# Mutating a nanobody against a yippee-like protein

The target is a yippee-like protein from flowering plants. The site is a surface of beta strands, bordered by loops and a short helix.

Target sequence: MAAELVGPRLYSCHNCRNHVALHDDIISKAFQGRNGRAFLFSHAMNVVVGPKEDRHLLTGLHTVADIYCSDCREVLGWKYERAFEASQKYKEGKFIFEKSKIAKENW

Starting nanobody: EVQLVESGGGLVQPGGSLTLSCAASGFSVSFYTMAWYRQAPGKKRELVAFIDNFGITNYMDSVKGRFTISRDNAKNSVYLQMNSLRAEDTAVYYCAAENSDGYDTSWGQGTLVTVSS

Predicted starting complex, target first:
């Protein structure tokens, strides 16, 4: 029986289809951005991290940066650069992709 | 349309208990940091408690051990159980929802809690 090669379940940029994230890297789907539902990922690929900015959330001070598709520069979400409260440290170095900005790639 | 509607306020004696409810519509409470604030006459609005999208809670010092925030995703509601009430807890209580990017906060109209003999 011939082996069938199956690649990972990918998300692509909604605008240009550049591959930006893996389904298996989702940490949580329980986030909400300005443009709707958002997913927290442990890794991102083919993104550019923009300027850092500080935001004062109810859960404390965070430093964040927008992330852009490396090919088309569409804003796809944000990266948590730093979280100052201990309970929020799980976000550090992690990426939010807004659901409306990504699409499943053939799965 | 996003709406938050508080209920359960009223007059209660010192040492008594009340449960405040916040019913949400137009969005799911499970994706937000949900909070209770209060404002007494002549005072600034202050954060009482929050519950984040993972269920982690926090309380202002003066209410710790007396108040409990909780969330019921099936009813799309948030609650504040208030025990051992004191005169200083008298205020209008507001439910609020903060999205994950911190730019938008939605507010209810408030419910009055009066603690008096």
């Amino acid at each position: 029986m011939a082996a069938e090669l199956v690649g990972p379940r990918l998300y692509s940029c909604h605008n240009c289809r550049n591959h930006v994230a893996l389904h298996d890297d989702i940490i949580s789907k329980a986030f909400q951005g300005r443009n709707g539902r958002a997913f927290l990922f442990s890794h991102a690929m083919n993104v550019v991290v923009g300027p850092k900015e500080d935001r004062h959330l109810l859960t404390g001070l965070h430093t964040v940066a927008d992330i852009y598709c490396s090919d088309c520069r569409e804003v796809l979400g944000w990266k948590y650069e730093r979280a100052f409260e201990a309970s929020q440290k799980y976000k550090e170095g992690k990426f939010i992709f807004e659901k409306s900005k990504i699409a499943k790639e053939n799965w | 349309e996003v709406q938050l509607v508080e209920s359960g306020g009223g007059l209660v004696q010192p040492g008594g208990s009340l449960t405040l409810s916040c019913a949400a519509s137009g969005f799911s409470v499970s994706f937000y940091t949900m909070a209770w604030y209060r404002q007494a006459p002549g005072k600034k609005r202050e954060l009482v408690a929050f519950i984040d999208n993972f269920g982690i809670t926090n309380y202002m010092d003066s209410v710790k051990g007396r108040f409990t925030i909780s969330r019921d995703n099936a009813k799309n509601s948030v609650y504040l159980q208030m025990n051992s009430l004191r005169a200083e807890d008298t205020a209008v209580y507001y439910c609020a929802a903060e999205n994950s990017d911190g730019y938008d906060t939605s507010w209810g109209q408030g419910t009055l809690v009066t603690v008096s003999s």

The structures and binding effects described here all come from prediction rather than experiment. Numbering runs sequentially along each chain, not by an antibody scheme, and residues are the nanobody's unless assigned to the target.

## Trial 1: methionine in place of Asn53, serine in place of Asp101

Asn53, in the binding loop CDR2, hydrogen-bonds to the backbone of target Ala30. Asp101, in CDR3, forms a salt bridge with target Arg34 and contacts target Arg55 and Trp78.

Predicted binding is far weaker, with no reliable docking. Either lost polar side chain could be responsible.

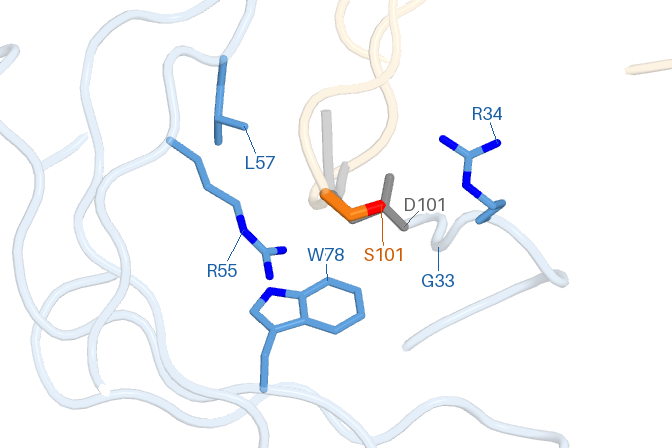
Serine in place of Asp101 near target Arg34, Arg55 and Trp78, with the old side chain gray, the new one orange and target residues blue. Throughout, dashed lines are the polar contacts of just the one model drawn; some don't hold up in repeat predictions, and the text doesn't count them.

## Trial 2: phenylalanine in place of Ser30, tyrosine in place of Asp52

Ser30 in CDR1 grazes target Ala30, while Asp52 in CDR2 hydrogen-bonds to target Gln88.

The variant comes out far behind in the prediction and finds no convincing position. There may be too little room for one or both rings.

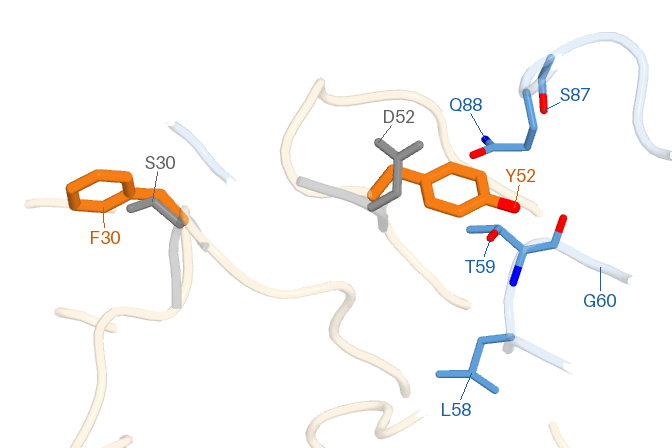
Phe30 and Tyr52 overlaid on the parent's pose, near target Thr59 and Gln88.

## Trial 3: phenylalanine in place of Thr33, leucine in place of Ser100

Thr33 in CDR1 rests against target Leu58. Ser100 in CDR3 hydrogen-bonds to the backbone of target Gln32 and touches target Phe31 and Trp78.

The modelled interface deteriorates sharply, leaving the binding geometry uncertain. Enlarging small residues in snug positions plausibly causes crowding.

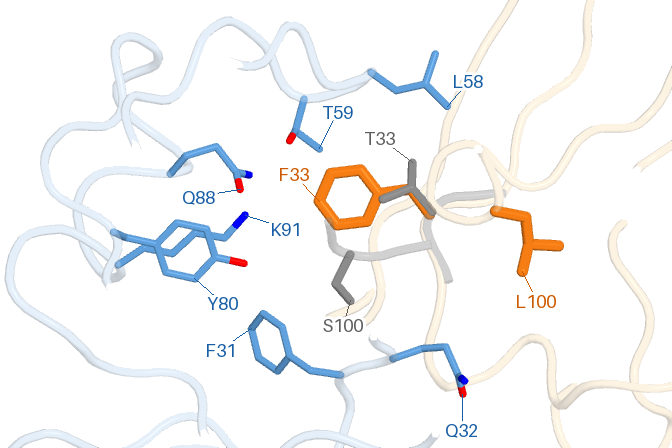
Phe33 and Leu100 overlaid on the parent's pose, near target Gln32 and Leu58.

## Trial 4: leucine in place of Phe50, aspartate in place of Glu98

Phe50 in CDR2 covers target Leu58 and Thr59. Glu98 in CDR3 lies against target Leu57 and Leu58, hydrogen-bonding to the latter's backbone.

Predicted binding is much weaker, and no dependable complex emerges. The smaller side chains may fall short of this target loop.

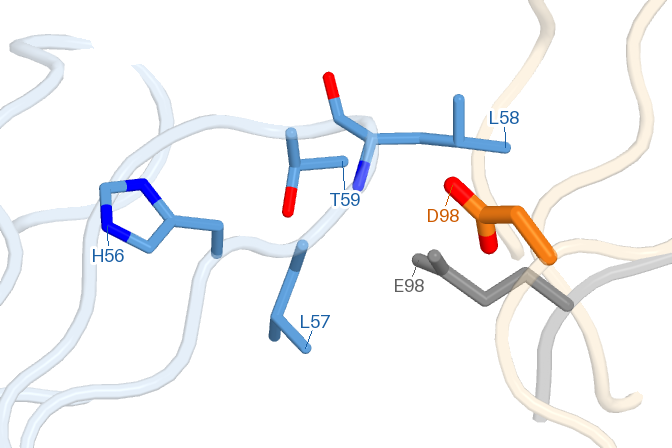
Asp98 overlaid on the parent's pose, beside target Leu57 and Leu58.

## Trial 5: phenylalanine in place of Asn53, tryptophan in place of Phe54

Asn53 bonds to target Ala30, and its neighbour Phe54 meets target Ser28, Phe31 and Tyr90.

This pair falls far behind in the prediction, without a credible placement. The added bulk may hold CDR2 away from the surface.

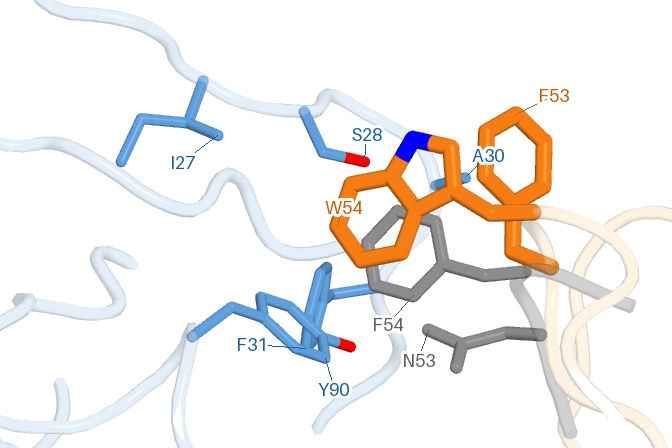
Phe53 and Trp54 beside target Ala30, Phe31 and Tyr90.

## Trial 6: arginine in place of Ser30, proline in place of Asp101

Ser30 makes only glancing contact, whereas Asp101 supplies the salt bridge to target Arg34 and hydrogen bonds to target Arg34 and Arg55.

The modelled interface improves, and this becomes the parent sequence. Arg30 still only brushes target Ala30. Pro101 gives up the polar bonds and sits against target Arg55 and Trp78. Elsewhere, nanobody Phe31 gains a backbone hydrogen bond with target Gln32 and Asp52 bonds to target Tyr90, though some packing is lost. Proline may steady CDR3, but neither mutation is tested alone.

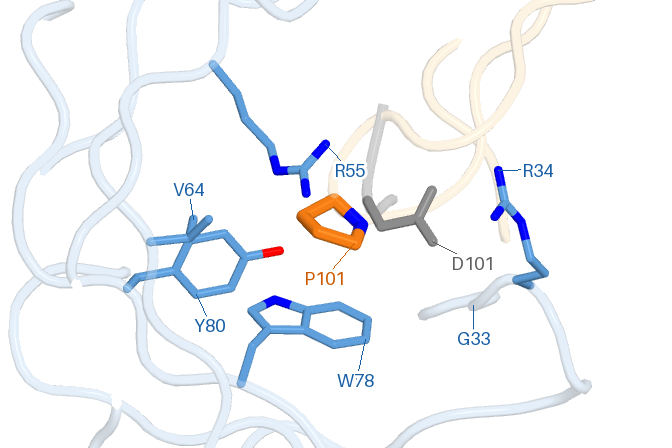
Proline in place of Asp101, near target Arg34, Arg55 and Trp78.

## Trial 7: aspartate in place of Asn53

Asn53 now touches target Phe31 as well as bonding to target Ala30.

Predicted binding is far weaker, and the docking becomes unreliable. Since aspartate and asparagine are nearly the same shape, the likely cost is a negative charge against target backbone and nonpolar side chains.

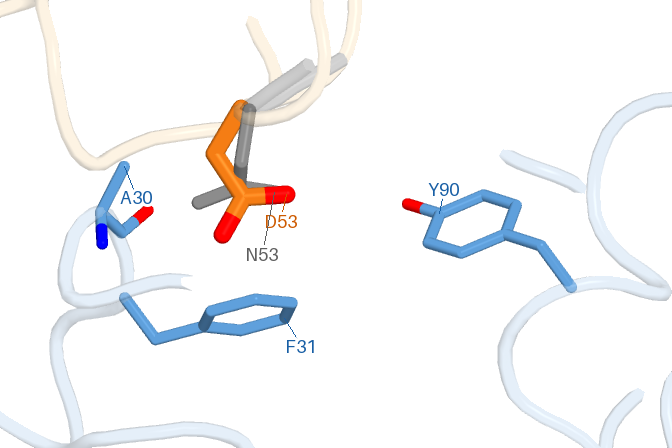
Asp53 overlaid on the parent's pose, near target Ala30, Phe31 and Tyr90.

## Trial 8: glutamate in place of Tyr32, phenylalanine in place of Asn53

Tyr32 in CDR1 leans on target Gln32, and Asn53 sits against target Ala30 and Phe31.

The prediction puts this variant far behind, with no settled binding mode. Losing the tyrosine ring, crowding position 53, or both could explain it.

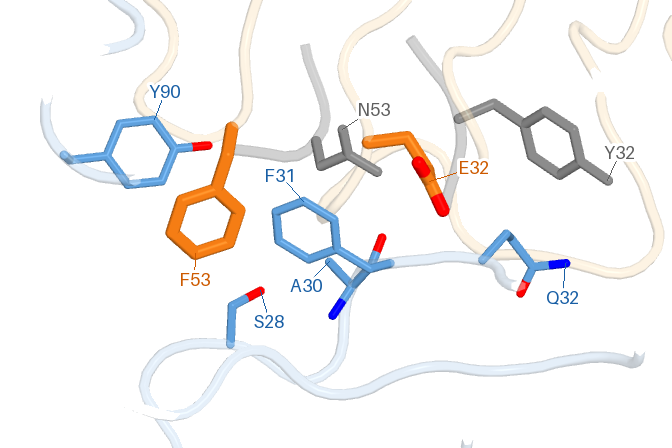
Glu32 and Phe53 near target Ala30, Phe31 and Gln32.

## Trial 9: valine in place of Phe54

In the parent sequence, Phe54 spreads across target Ile27, Ser28, Phe31, Leu40 and Tyr90.

Valine comes out ahead in the prediction and is carried forward. It retains only the contact with target Tyr90, and the hydrogen bonds gained in trial 6 disappear. The contacts do not explain this gain.

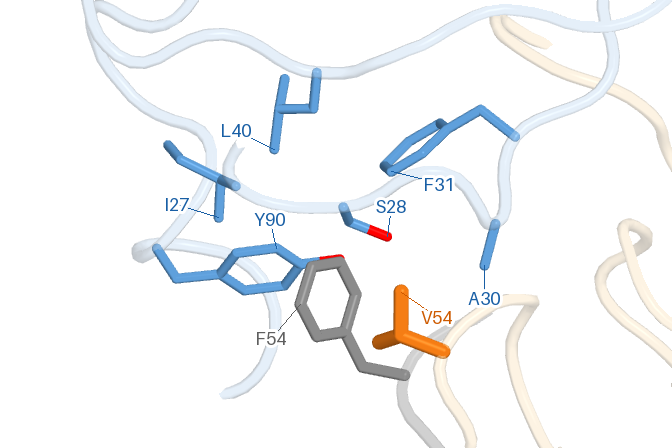
Valine in place of Phe54, near target Ser28, Phe31 and Tyr90.

## Trial 10: leucine in place of Phe50, threonine in place of Gly102

Phe50 rests on target Thr59, while Gly102 in CDR3 skims target Arg55 and Leu57.

The modelled interface deteriorates severely, with no trustworthy arrangement. Leucine also featured in trial 4, which casts suspicion on it, but threonine could equally disturb a loop shape that needs glycine.

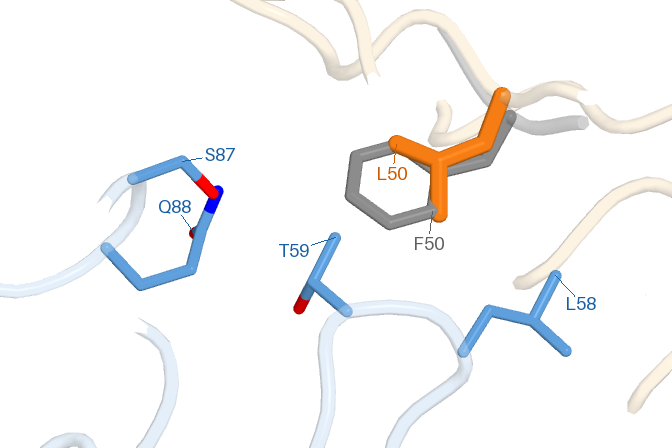
Leucine in place of Phe50, near target Thr59 and Gln88.

## Trial 11: proline in place of Asn53, valine in place of Ile56

Asn53 bonds to target Ala30 and touches target Phe31. Ile56, also in CDR2, meets target Ser87 and Tyr90 on the helix.

Predicted binding is stronger, so both mutations join the parent sequence. Pro53 nestles against target Ala30 and Phe31 without the hydrogen bond, and Val56 keeps target Ser87. The bonds lost in trial 9 return, and Phe50 reaches target Gln88. Together, these compact side chains may seat CDR2 better.

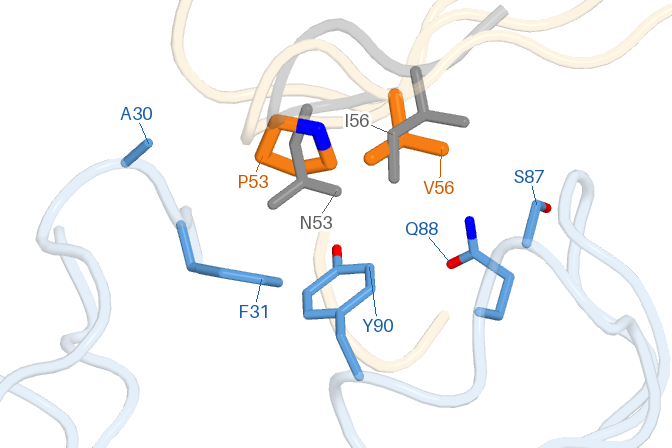
Pro53 and Val56 near target Ala30, Phe31, Ser87 and Tyr90.

## Trial 12: isoleucine in place of Val56, aspartate in place of Pro101

Val56 touches target Ser87, and Pro101 touches target Trp78. Both mutations restore starting residues.

The variant comes out behind in the prediction. Ile56 shifts to target Tyr90, and Asp101 regains hydrogen bonds to target Arg34 and Arg55, but no salt bridge. Nanobody Phe31 loses its backbone bond with target Gln32, which may help offset those gains.

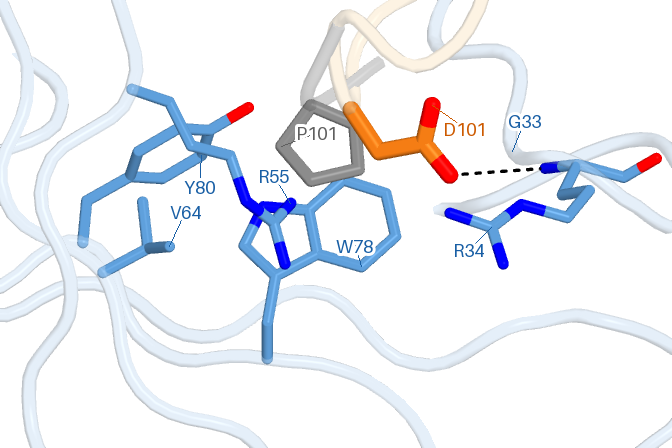
Aspartate in place of Pro101, near target Arg34, Arg55 and Trp78.

## Trial 13: serine in place of Phe50

Phe50 spans target Thr59 in the loop and target Gln88 in the helix.

Predicted binding is much weaker. Serine scarcely reaches target Thr59, and Thr33 loses that contact too, although Trp107 picks up target Leu58. This single mutation suggests that the ring fills an important space.

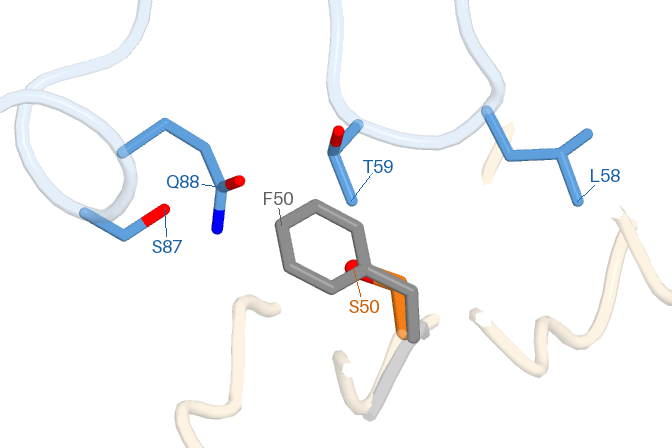
Serine in place of Phe50, near target Leu58, Thr59 and Gln88.

## Trial 14: glutamine in place of Asn99, isoleucine in place of Tyr103

In CDR3, Asn99 lightly brushes target Gln32 through Arg34, while Tyr103 lies against target Arg34 and Arg55.

The modelled interface deteriorates. Gln99 remains peripheral, Ile103 keeps only target Arg34, and the backbone-to-backbone bonds with target Gln32 are lost. Aromatic rings pair well with arginine, so removing tyrosine may contribute.

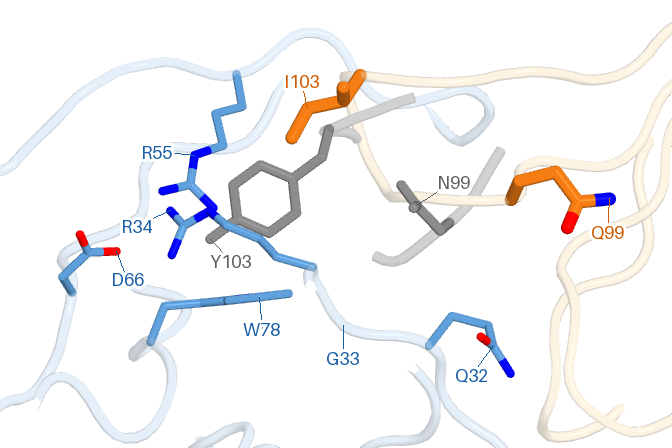
Gln99 and Ile103 near target Gln32, Arg34 and Arg55.

## Trial 15: leucine in place of Asn99, aspartate in place of Pro101

Asn99 has only marginal contacts, and Pro101 sits on target Trp78.

This combination lands far behind in the prediction. Leu99 hardly engages, but Asp101 makes a salt bridge to target Arg55 and hydrogen bonds to target Tyr80 and Gln32. Meanwhile, nanobody Phe31 and Ser100 lose their backbone bonds with target Gln32, suggesting that CDR3 has shifted at a net cost.

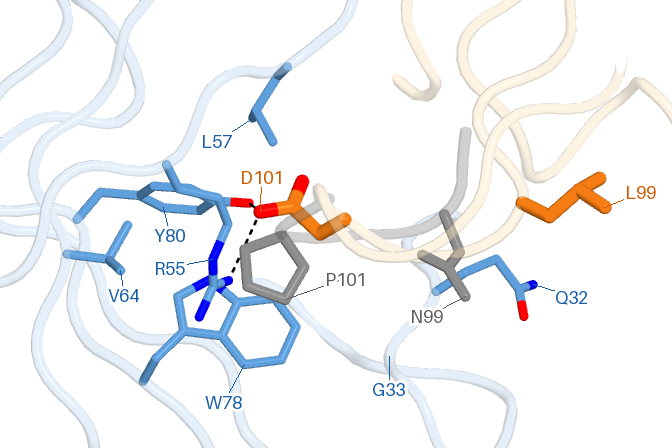
Leu99 and Asp101 near target Gln32, Arg55 and Tyr80.

## Trial 16: leucine in place of both Asp52 and Pro101

Asp52 hydrogen-bonds to target Gln88 and Tyr90, while Pro101 contacts target Trp78.

Predicted binding is far weaker, with no well-defined complex. Leucine offers neither aspartate's hydrogen bonds nor proline's rigidity, and either loss could matter.

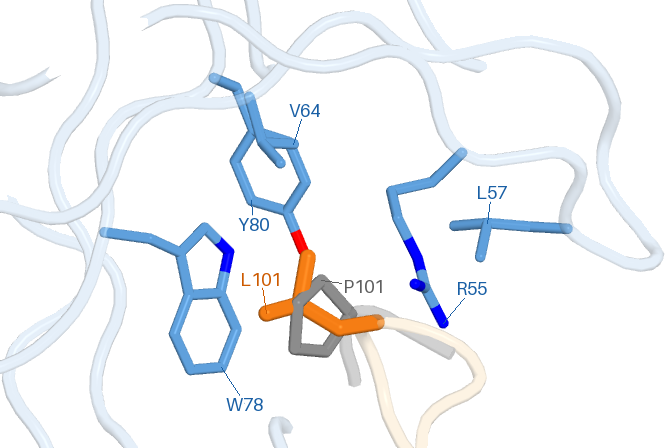
Leucine in place of Pro101, near target Arg55, Leu57 and Trp78.

## Trial 17: aspartate in place of Gly55

Gly55 in CDR2 has no consistent contact with the target.

The prediction is essentially unchanged, and the parent sequence stays. Asn58 gains a hydrogen bond to target Glu85, but Asp55 remains clear of the target, probably explaining the tolerance.

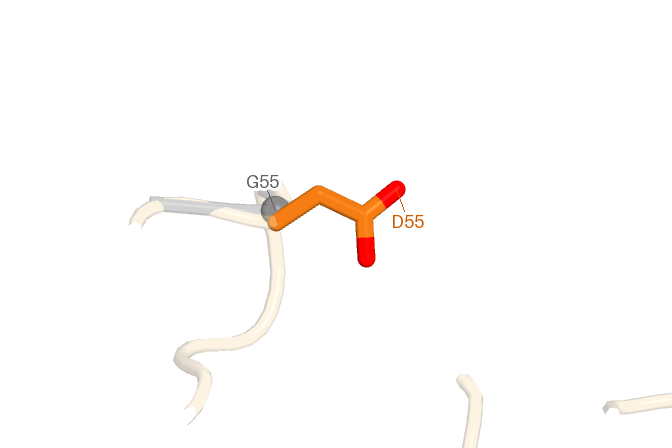
Aspartate in place of Gly55, with no target residue close enough to draw.

## The resulting design

The best design comes from trial 11 and carries Arg30, Pro53, Val54, Val56 and Pro101. Its predicted binding is far stronger than the starting nanobody's, and its interface is modelled with confidence.

Final sequence: EVQLVESGGGLVQPGGSLTLSCAASGFSVRFYTMAWYRQAPGKKRELVAFIDPVGVTNYMDSVKGRFTISRDNAKNSVYLQMNSLRAEDTAVYYCAAENSPGYDTSWGQGTLVTVSS

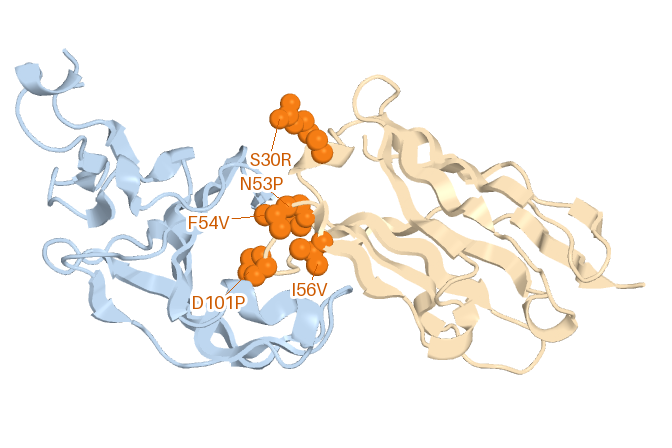
The whole complex, with the target pale blue, the nanobody pale orange and the mutated side chains as orange spheres.

## What this target wants

The predictions favor backbone pairing with target Gln32 through nanobody Phe31 and Ser100, and a grip on the loop around target Leu58 through Thr33, Tyr37 and Glu98. Phenylalanine at 50 bridges that loop and the helix, where Asp52 accepts hydrogen bonds from target Gln88 and Tyr90.

They also favor compact, nonpolar side chains at 53, 54 and 56, proline at 101 against target Trp78, and probably a ring at 103 beside target Arg34 and Arg55. Asp104 supplies a salt bridge to target Arg34.

The clearest things to avoid are a negative charge at 53 and a small polar residue at 50. Extra bulk at 33, 52, 53 or 100 also looks unfavorable, though that evidence comes from paired mutations. At this site, more contacts or another salt bridge need not mean stronger predicted binding.